Scientist: A phenylalanine on a strand of the anti-Pycsar protein Apyc1, from Bacillales, gathers hydrophobic side chains from this nanobody's CDR3 loop.

The target is: MKIFPLGVGGAFTKSNYHNNYIIELDNKFLLIDAGTTLRNSLPAASFNYLAIDYVFISHLHYDHVGGLEELVMSRFWQFENGRHSPLKTTIIVHEKLVALLKNYLGNSLDNQGRTVDDFCDFILLKDGMPFTIGKYSFSVIDTTNFHADGLISAGFKLSSESANIVFSGDIKNLVAANLVQHVDENTVAIFQDVSFTFNGVHATLEEVLDYYPVSFHEIIYAMHYNDNAEDYKEEIQAAKIRLVKMQEVLEII

The starting binder is: EVQLVESGGGLVKPGGSLRLSCAASGFIFRYFAMAWFRQAPGKEREFVSAITSDGSTDYADSVKGRFTISRDNAKNSLYLQMNSLRAEDTAVYYCAAYIGLGGKIHVLYWGQGTLVTVSS

A model of the two together, with the target as the first chain:
């Protein structure tokens, strides 16, 4: 598997793109979230949005969903030899979120005799029921209420036969989410959102380091960080965590 | 199975021309940015030229004005027209599909290569 961080910034970033990823899985391309910066981050990677096979949406904050409508519309309004040749968008999403996501998209797509289902195919993710992409297994992690109270949200675990990665998604309450239960001896990376200053809806570096056993710190990949991350280089180095860099390939599994 | 198969290499005199071809299969060619690389004996593999899925091109300074990259999406084919060939152009030429992260080319798929020899 190859991981292409399109961006690794938080919602208000000016020097980064939103925390969105392309993951290559047996010649299939999985997009992790579609924030408003997606229209800039895909061309910056020379990656054609038509090559996306699956889209995972973690939750409905704009830095994770705000570019999805444009992606869906651009893929649908394709023409070959002057004929409409639509490409549907396959969205994998937690079953709890699908009704809200369809309503969100429907506000712009439900017209002229069409609905969201003419533009998208939905694959519902359920707790304990992994989705298979090639030789890989995608398992949703329900983090509802642990990012922001009252908000449906999810992370995921992505597994091969011998190794896995854990994506926290956006999260504040690590203990209540019990993220560590998903980490095992085959886990090679924990992609963890990190705030370097106090934040009401994202765990701080101190909270992350206190939560995870010291033996896991060397596999923590900090993501979804604010533009002030450069001011914390010494703290990051002392913590022995890794900082995900936008537009830098990760070859992990 | 993804395959990139180069052809059109051979022996050519200095000042001559060759056209390299790359046939792609196992993926949707028109969705991918494509590039040519080359490797001379005893040297590292180096960038030659790139073309995005929408047709924007880039060239290494050493080949600019002499080489022309093109693609035919209907034939799933990438081309390199090489004119005014020089002895230093002698190399194995590789077709590649790539993703461009942070201004760097990250190759997704490599071809097997075709030898170009420029010699008197």
């Amino acid at each position: 598997m190859k991981i292409f961080p399109l961006g690794v910034g938080g919602a208000f970033t000016k020097s980064n793109y939103h925390n969105n990823y392309i993951i290559e899985l047996d010649n299939k391309f999985l997009l992790i979230d579609a924030g408003t910066t997606l229209r800039n981050s895909l061309p910056a990677a020379s990656f054609n949005y038509l090559a996306i096979d699956y889209v995972f949406i973690s939750h409905l904050h704009y830095d994770h969903v705000g570019g999805l409508e444009e992606l869906v519309m651009s893929r649908f309004w394709q023409f070959e030899n002057g004929r409409h040749s639509p490409l549907k968008t396959t969205i994998i999403v937690h079953e709890k979120l699908v009704a809200l996501l369809k309503n969100y998209l429907g506000n712009s797509l439900d017209n002229q005799g069409r609905t969201v289902d003419d533009f998208c195919d939905f694959i519902l993710l359920k707790d304990g029921m992994p989705f298979t992409i090639g030789k890989y297994s995608f398992s949703v992690i329900d983090t509802t209420n642990f990012h922001a109270d009252g908000l449906i949200s999810a992370g995921f675990k992505l597994s091969s036969e011998s190794a896995n990665i854990v994506f926290s998604g956006d999260i504040k309450n690590l203990v209540a989410a019990n993220l560590v239960q998903h980490v095992d001896e085959n886990t090679v990376a924990i992609f963890q959102d990190v705030s370097f200053t106090f934040n009401g809806v994202h765990a701080t570096l101190e909270e992350v380091l206190d939560y995870y056993p010291v033996s896991f710190h060397e596999i923590i990949y900090a993501m979804h960080y604010n533009d002030n991350a450069e001011d914390y280089k010494e703290e990051i180095q002392a913590a022995k965590i890794r900082l995900v860099k936008m537009q830098e390939v990760l070859e992990i599994i | 199975e993804v395959q990139l198969v180069e052809s059109g290499g051979g022996l050519v005199k200095p000042g001559g021309s060759l056209r390299l071809s790359c046939a792609a299969s196992g993926f949707i060619f028109r969705y991918f940015a494509m590039a040519w690389f080359r490797q001379a004996p005893g040297k590292e593999r180096e960038f030659v030229s790139a073309i995005t899925s929408d047709g924007s091109t880039d060239y290494a300074d050493s080949v600019k004005g002499r080489f022309t990259i093109s693609r035919d999406n209907a034939k799933n084919s990438l081309y390199l027209q090489m004119n005014s060939l020089r002895a230093e152009d002698t190399a194995v030429y590789y077709c590649a599909a790539y993703i461009g992260l942070g201004g760097k080319i990250h190759v997704l798929y490599w071809g097997q290569g075709t030898l170009v020899t420029v010699s008197s």

How do they meet?

Colleague: That residue, target Phe4, meets binder Ile99, Leu101 and Leu108, while CDR1 rests against target Phe29, Asn48, Leu50 and Ala51. Numbering is sequential along each chain, and swaps are always in the binder. All structures and binding outcomes here are computed, with nothing measured experimentally.

Scientist: What about Leu101 to Trp, Leu108 to Gly and Tyr109 to Phe? Both leucines touch target Phe4, and the tyrosine hydrogen-bonds to target Asn27.

Colleague: That mutant is predicted to bind far worse than the start, with no reliable placement. Crowding at 101 or lost packing at 108 could be responsible.

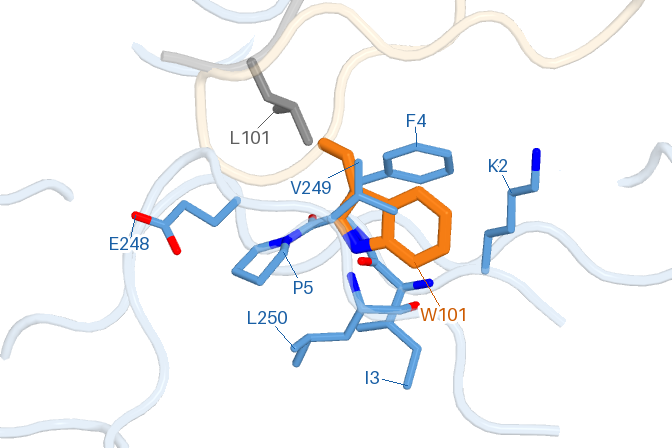
Leu101 to Trp, overlaid on the earlier pose near target Phe4 and Val249, with the old side chain gray, the new orange and target residues blue. Here and below, any dashes link polar atoms that lie close in one sampled model; the text follows the consensus of the predictions, so the two can differ.

Scientist: And Tyr98 to Val with Leu101 to Tyr? Tyr98 grazes target Ser46, while Leu101 contacts target Phe4, Ala45, Gln247 and Val249.

Colleague: The calculation strongly disfavors it and leaves the pose uncertain. Perhaps the space at 101 suits leucine better than a bulky ring, though neither aromatic swap appears alone.

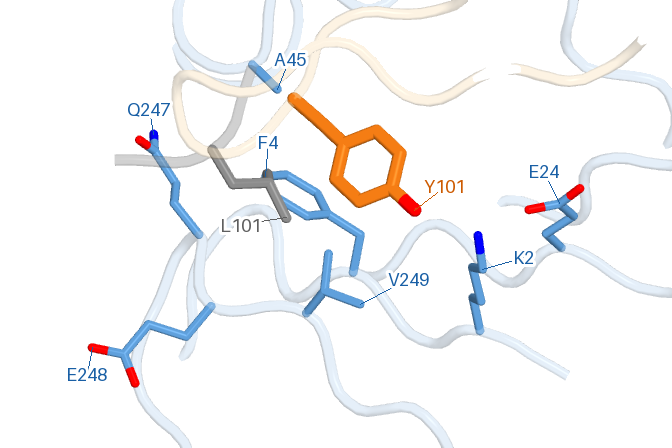
Leu101 to Tyr near target Phe4, Ala45 and Val249.

Scientist: Take Gly100 to Leu and Tyr109 to Leu. The glycine's backbone hydrogen-bonds to that of target Ala45, and the tyrosine lies against target Asn27.

Colleague: Predicted binding is much worse, without a dependable pose. Losing the ring at 109 may matter, but I can't separate the effects.

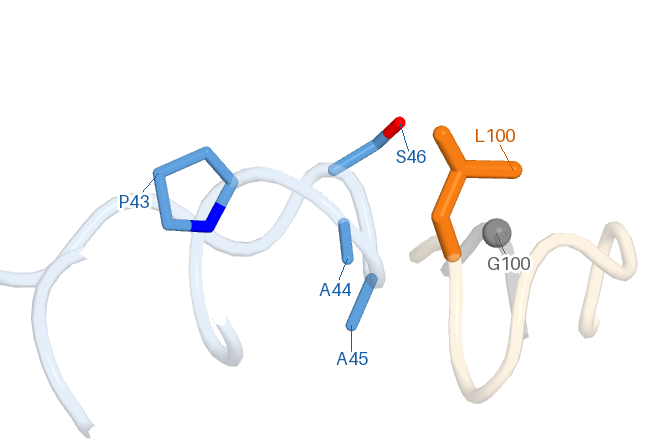
Gly100 to Leu, overlaid on the earlier pose beside target Ala45 and Ser46.

Scientist: How about Phe32 to Tyr and Ser53 to Arg? Phe32 touches target Phe29 and Ala51, and Ser53 hydrogen-bonds to target Asn48.

Colleague: This pair is heavily disfavored, and no convincing complex emerges. A hydroxyl may sit poorly in that hydrophobic contact, or arginine may be too long for serine's place.

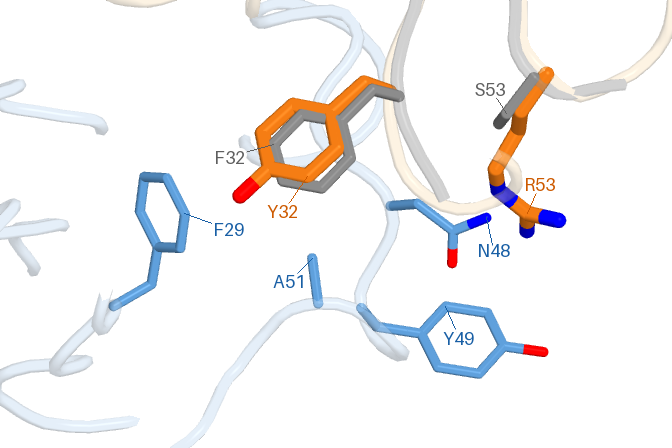
Ser53 to Arg and Phe32 to Tyr, overlaid on the earlier pose near target Phe29, Asn48 and Ala51.

Scientist: Binder Arg30 forms a salt bridge with target Glu80, and Ile99 contacts target Phe4, Ala45 and Phe47. What do Arg30 to Ser and Ile99 to Met do?

Colleague: Predicted binding is essentially unchanged, so the start remains the current lead. Ser30 only brushes target Asn48, Met99 keeps both phenylalanine contacts, and binder Phe32 loses target Ala51. The bridge may be dispensable, unless methionine compensates for its loss.

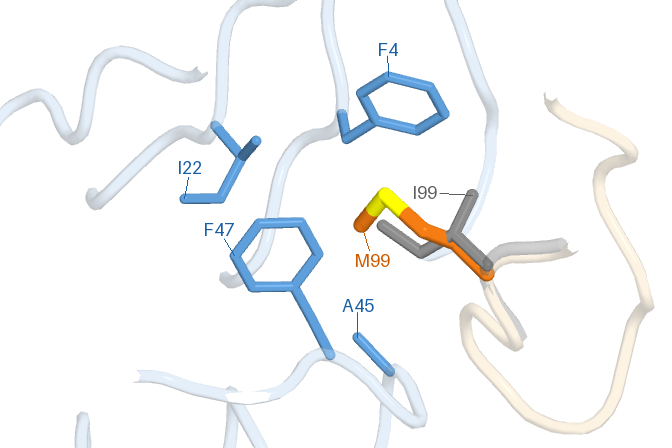
Ile99 to Met beside target Phe4, Ala45 and Phe47.

Scientist: Consider Tyr31 to Ser with Gly102 to Asp. Tyr31 covers target Asn48, Leu50 and Ala51, and Gly102 shares a backbone hydrogen bond with target Gln247.

Colleague: The mutant is expected to bind far worse, and its position is unresolved. Serine probably cannot cover the ring's patch, and aspartate could restrict the loop.

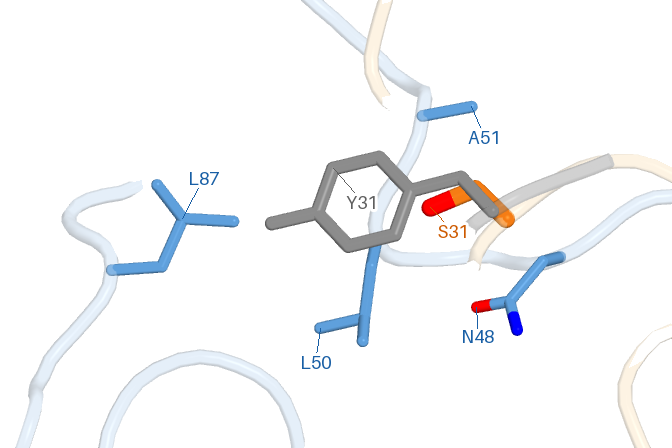
Tyr31 to Ser near target Asn48, Leu50 and Ala51.

Scientist: What of Arg30 to Lys and Ile99 to His, at the bridge to target Glu80 and the contact with target Phe4 and Phe47?

Colleague: They are strongly disfavored, with no trustworthy pose. Lysine preserves the charge, so I suspect the polar histidine against those hydrophobic rings.

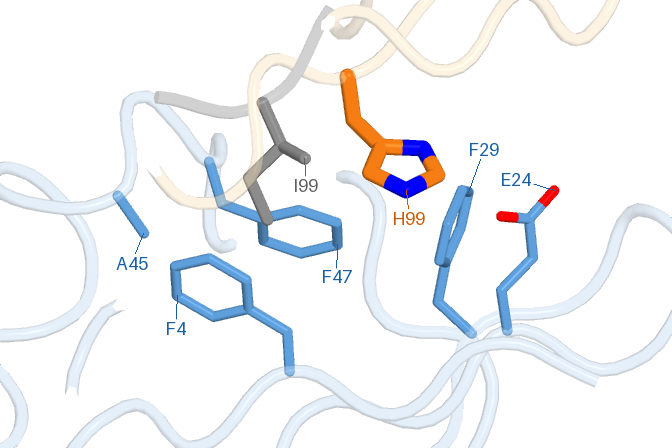
Ile99 to His near target Phe4, Phe29 and Phe47.

Scientist: And Gly102 to Ala with Tyr109 to Ala, where the originals hydrogen-bond to target Gln247 and Asn27, respectively?

Colleague: Much worse binding is predicted, and the binder finds no clear placement. Alanine removes the ring at 109 and reduces backbone freedom at 102; either could hurt.

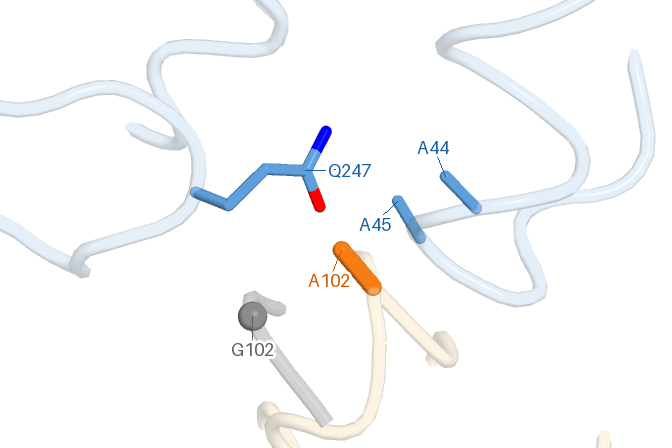
Gly102 to Ala, overlaid on the earlier pose near target Ala45 and Gln247.

Scientist: Suppose the swaps are Ala33 to His and Tyr109 to His. Ala33 scarcely reaches target Ser46, and Tyr109 meets target Asn27.

Colleague: The calculation disfavors that by a wide margin, without a firm pose. Histidine might crowd position 33 or offer too little hydrophobic surface at 109.

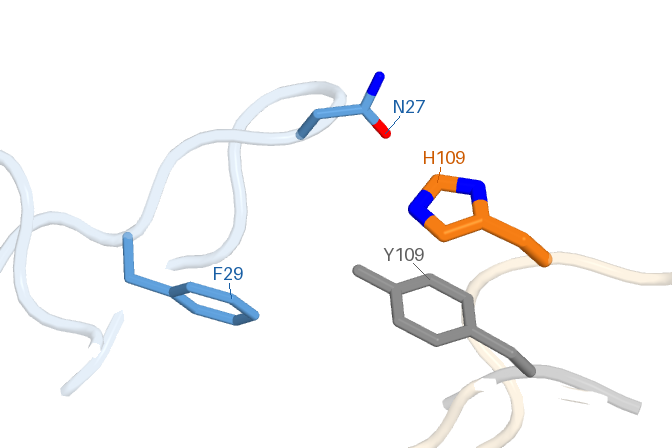
Tyr109 to His beside target Asn27 and Phe29.

Scientist: What about Gly100 to Phe and His106 to Tyr? Gly100 has its backbone bond to target Ala45, and His106 touches target Val249.

Colleague: This mutant is predicted to bind better and becomes the current lead. Phe100 keeps the bond and adds packing against target Ala45, while Tyr106 spreads across target Lys2, Phe4 and Val249. Broader aromatic contact plausibly helps, and position 100 evidently has room for a large side chain.

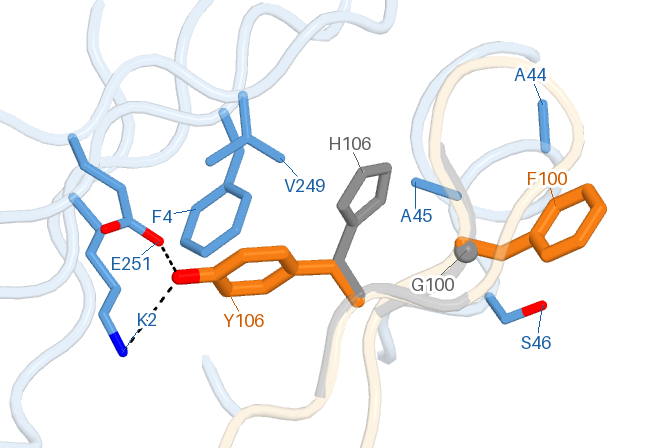
His106 to Tyr and Gly100 to Phe near target Lys2, Phe4, Ala45 and Val249.

Scientist: From there, how do Asp58 to Tyr and Tyr109 to Trp fare? Asp58 has no lasting target contact, and Tyr109 rests on target Asn27.

Colleague: The calculation favors them, and both carry forward. Trp109 hydrogen-bonds to target Asn27 and lies against both it and target Phe29, so the larger ring's reach may be useful. Tyr58 has no stable partner, and contacts don't explain any contribution from it.

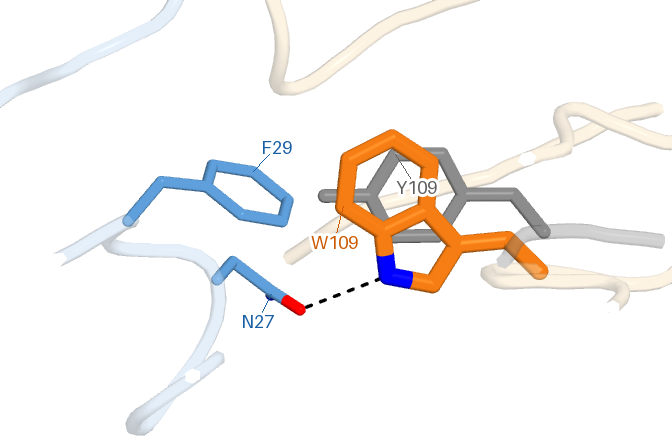
Tyr109 to Trp beside target Asn27 and Phe29.

Scientist: Take Ile28 to Lys, Asp54 to Gly and Ile99 to Leu. Only Ile99 consistently touches the target, at Phe4, Ala45 and Phe47.

Colleague: Better binding is predicted, so all three join the current lead. Lys28 forms a salt bridge with target Asp53, Leu99 keeps both phenylalanine contacts, and Gly54 has no regular partner. Elsewhere, binder Tyr31 packs against target Asn48, and the backbones of binder Gly26 and Phe100 bond to target Asn27 and Ser46, respectively. Phe100 gives up target Ala45, and Trp109 loses its hydrogen bond. The new charge pair may help, but no swap is isolated.

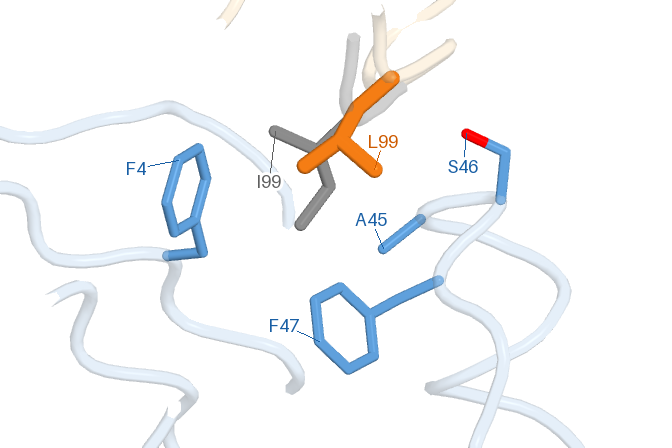
Ile99 to Leu near target Phe4, Ala45 and Phe47.

Scientist: And Tyr106 to His with Trp109 to Tyr? Tyr106 now hydrogen-bonds to target Lys2 and Glu251 and also touches target Phe4 and Val249. Trp109 sits on target Phe29.

Colleague: That mutant is predicted to bind worse, so the current lead stays. His106 retains only target Val249, and Tyr109 merely skims target Glu24, Asn27 and Phe29. This suggests that at least one of the larger rings matters.

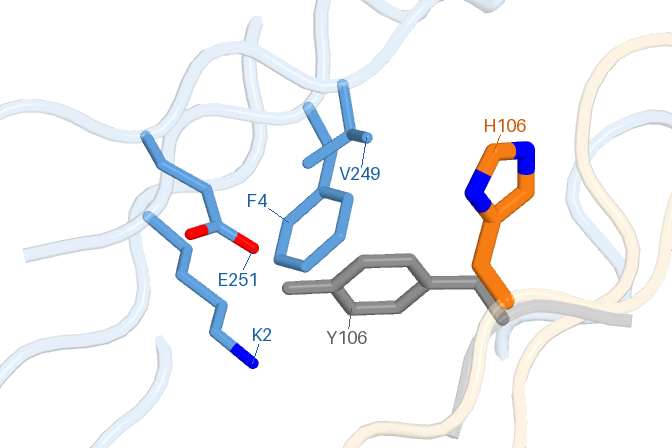
Tyr106 to His near target Lys2, Phe4, Val249 and Glu251.

Scientist: How about Phe32 to Pro and Leu99 to Val? Phe32 contacts target Phe29 and Ala51, and Leu99 contacts target Phe4 and Phe47.

Colleague: The pair is strongly disfavored. The binder shifts, with Pro32 making no sustained contact and Val99 moving to target Phe29. Some new packing appears, including binder Leu101 against target Phe47, but the backbone bonds to target Asn27 and Ser46 disappear. The smaller side chains probably fill this hydrophobic surface poorly, and proline may distort CDR1.

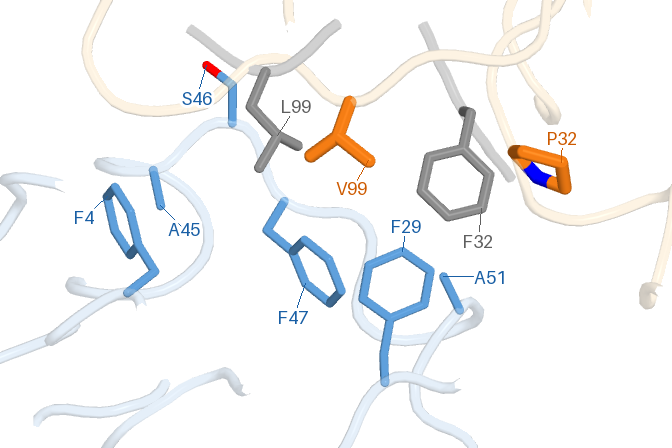
Leu99 to Val and Phe32 to Pro near target Phe4, Phe29, Phe47 and Ala51.

Scientist: What about Lys28 to His and Tyr31 to Arg? Lys28 pairs with target Asp53, and Tyr31 covers target Asn48, Leu50 and Ala51.

Colleague: Predicted binding is far worse than for the current lead, with no credible pose. Mostly uncharged histidine would likely weaken the bridge, and arginine may replace the aromatic packing poorly.

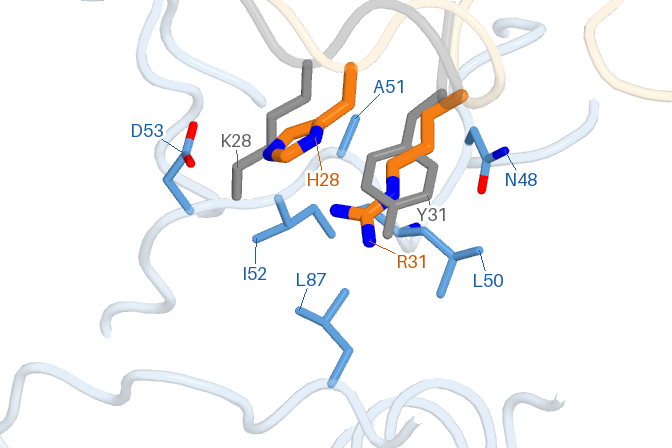
Tyr31 to Arg and Lys28 to His near target Asn48, Leu50, Ala51 and Asp53.

Scientist: Which design is best overall?

Colleague: The one carrying Lys28, Gly54, Tyr58, Leu99, Phe100, Tyr106 and Trp109. It is predicted to bind far better than the start, with moderate confidence in its interface.

Its sequence is: EVQLVESGGGLVKPGGSLRLSCAASGFKFRYFAMAWFRQAPGKEREFVSAITSGGSTYYADSVKGRFTISRDNAKNSLYLQMNSLRAEDTAVYYCAAYLFLGGKIYVLWWGQGTLVTVSS

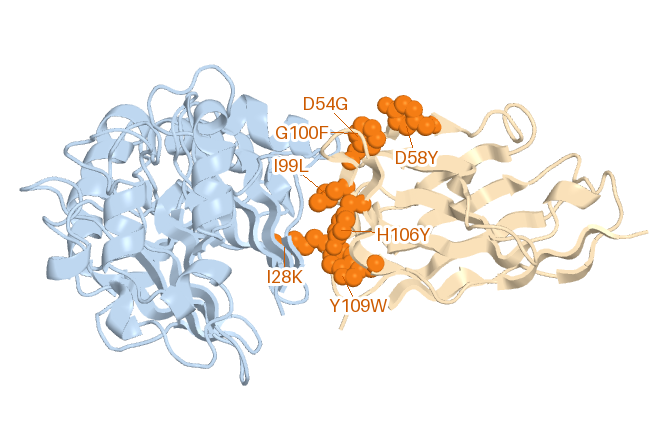
The final complex, with the target pale blue, the binder pale orange and side chains that differ from the start as orange spheres.

Scientist: So what does this target want from a binder?

Colleague: The predictions favor hydrophobic cover over target Phe4, Phe29 and Phe47, supplied by binder leucines at 99, 101 and 108, Phe32 and Trp109. Around that, they favor binder Tyr31 for packing, Tyr106 for packing and hydrogen bonds to target Lys2 and Glu251, and a backbone bond from Phe100 to target Ser46. Positive residues at binder 28 and 30 meet target Asp53 and Glu80, though the latter bridge looks negotiable.

They disfavor mutants with rings at binder 101, histidine or valine at 99, smaller residues at 109, or replacements for Tyr31, Phe32 or Gly102. Each of those swaps comes with others, so every individual warning is an inference.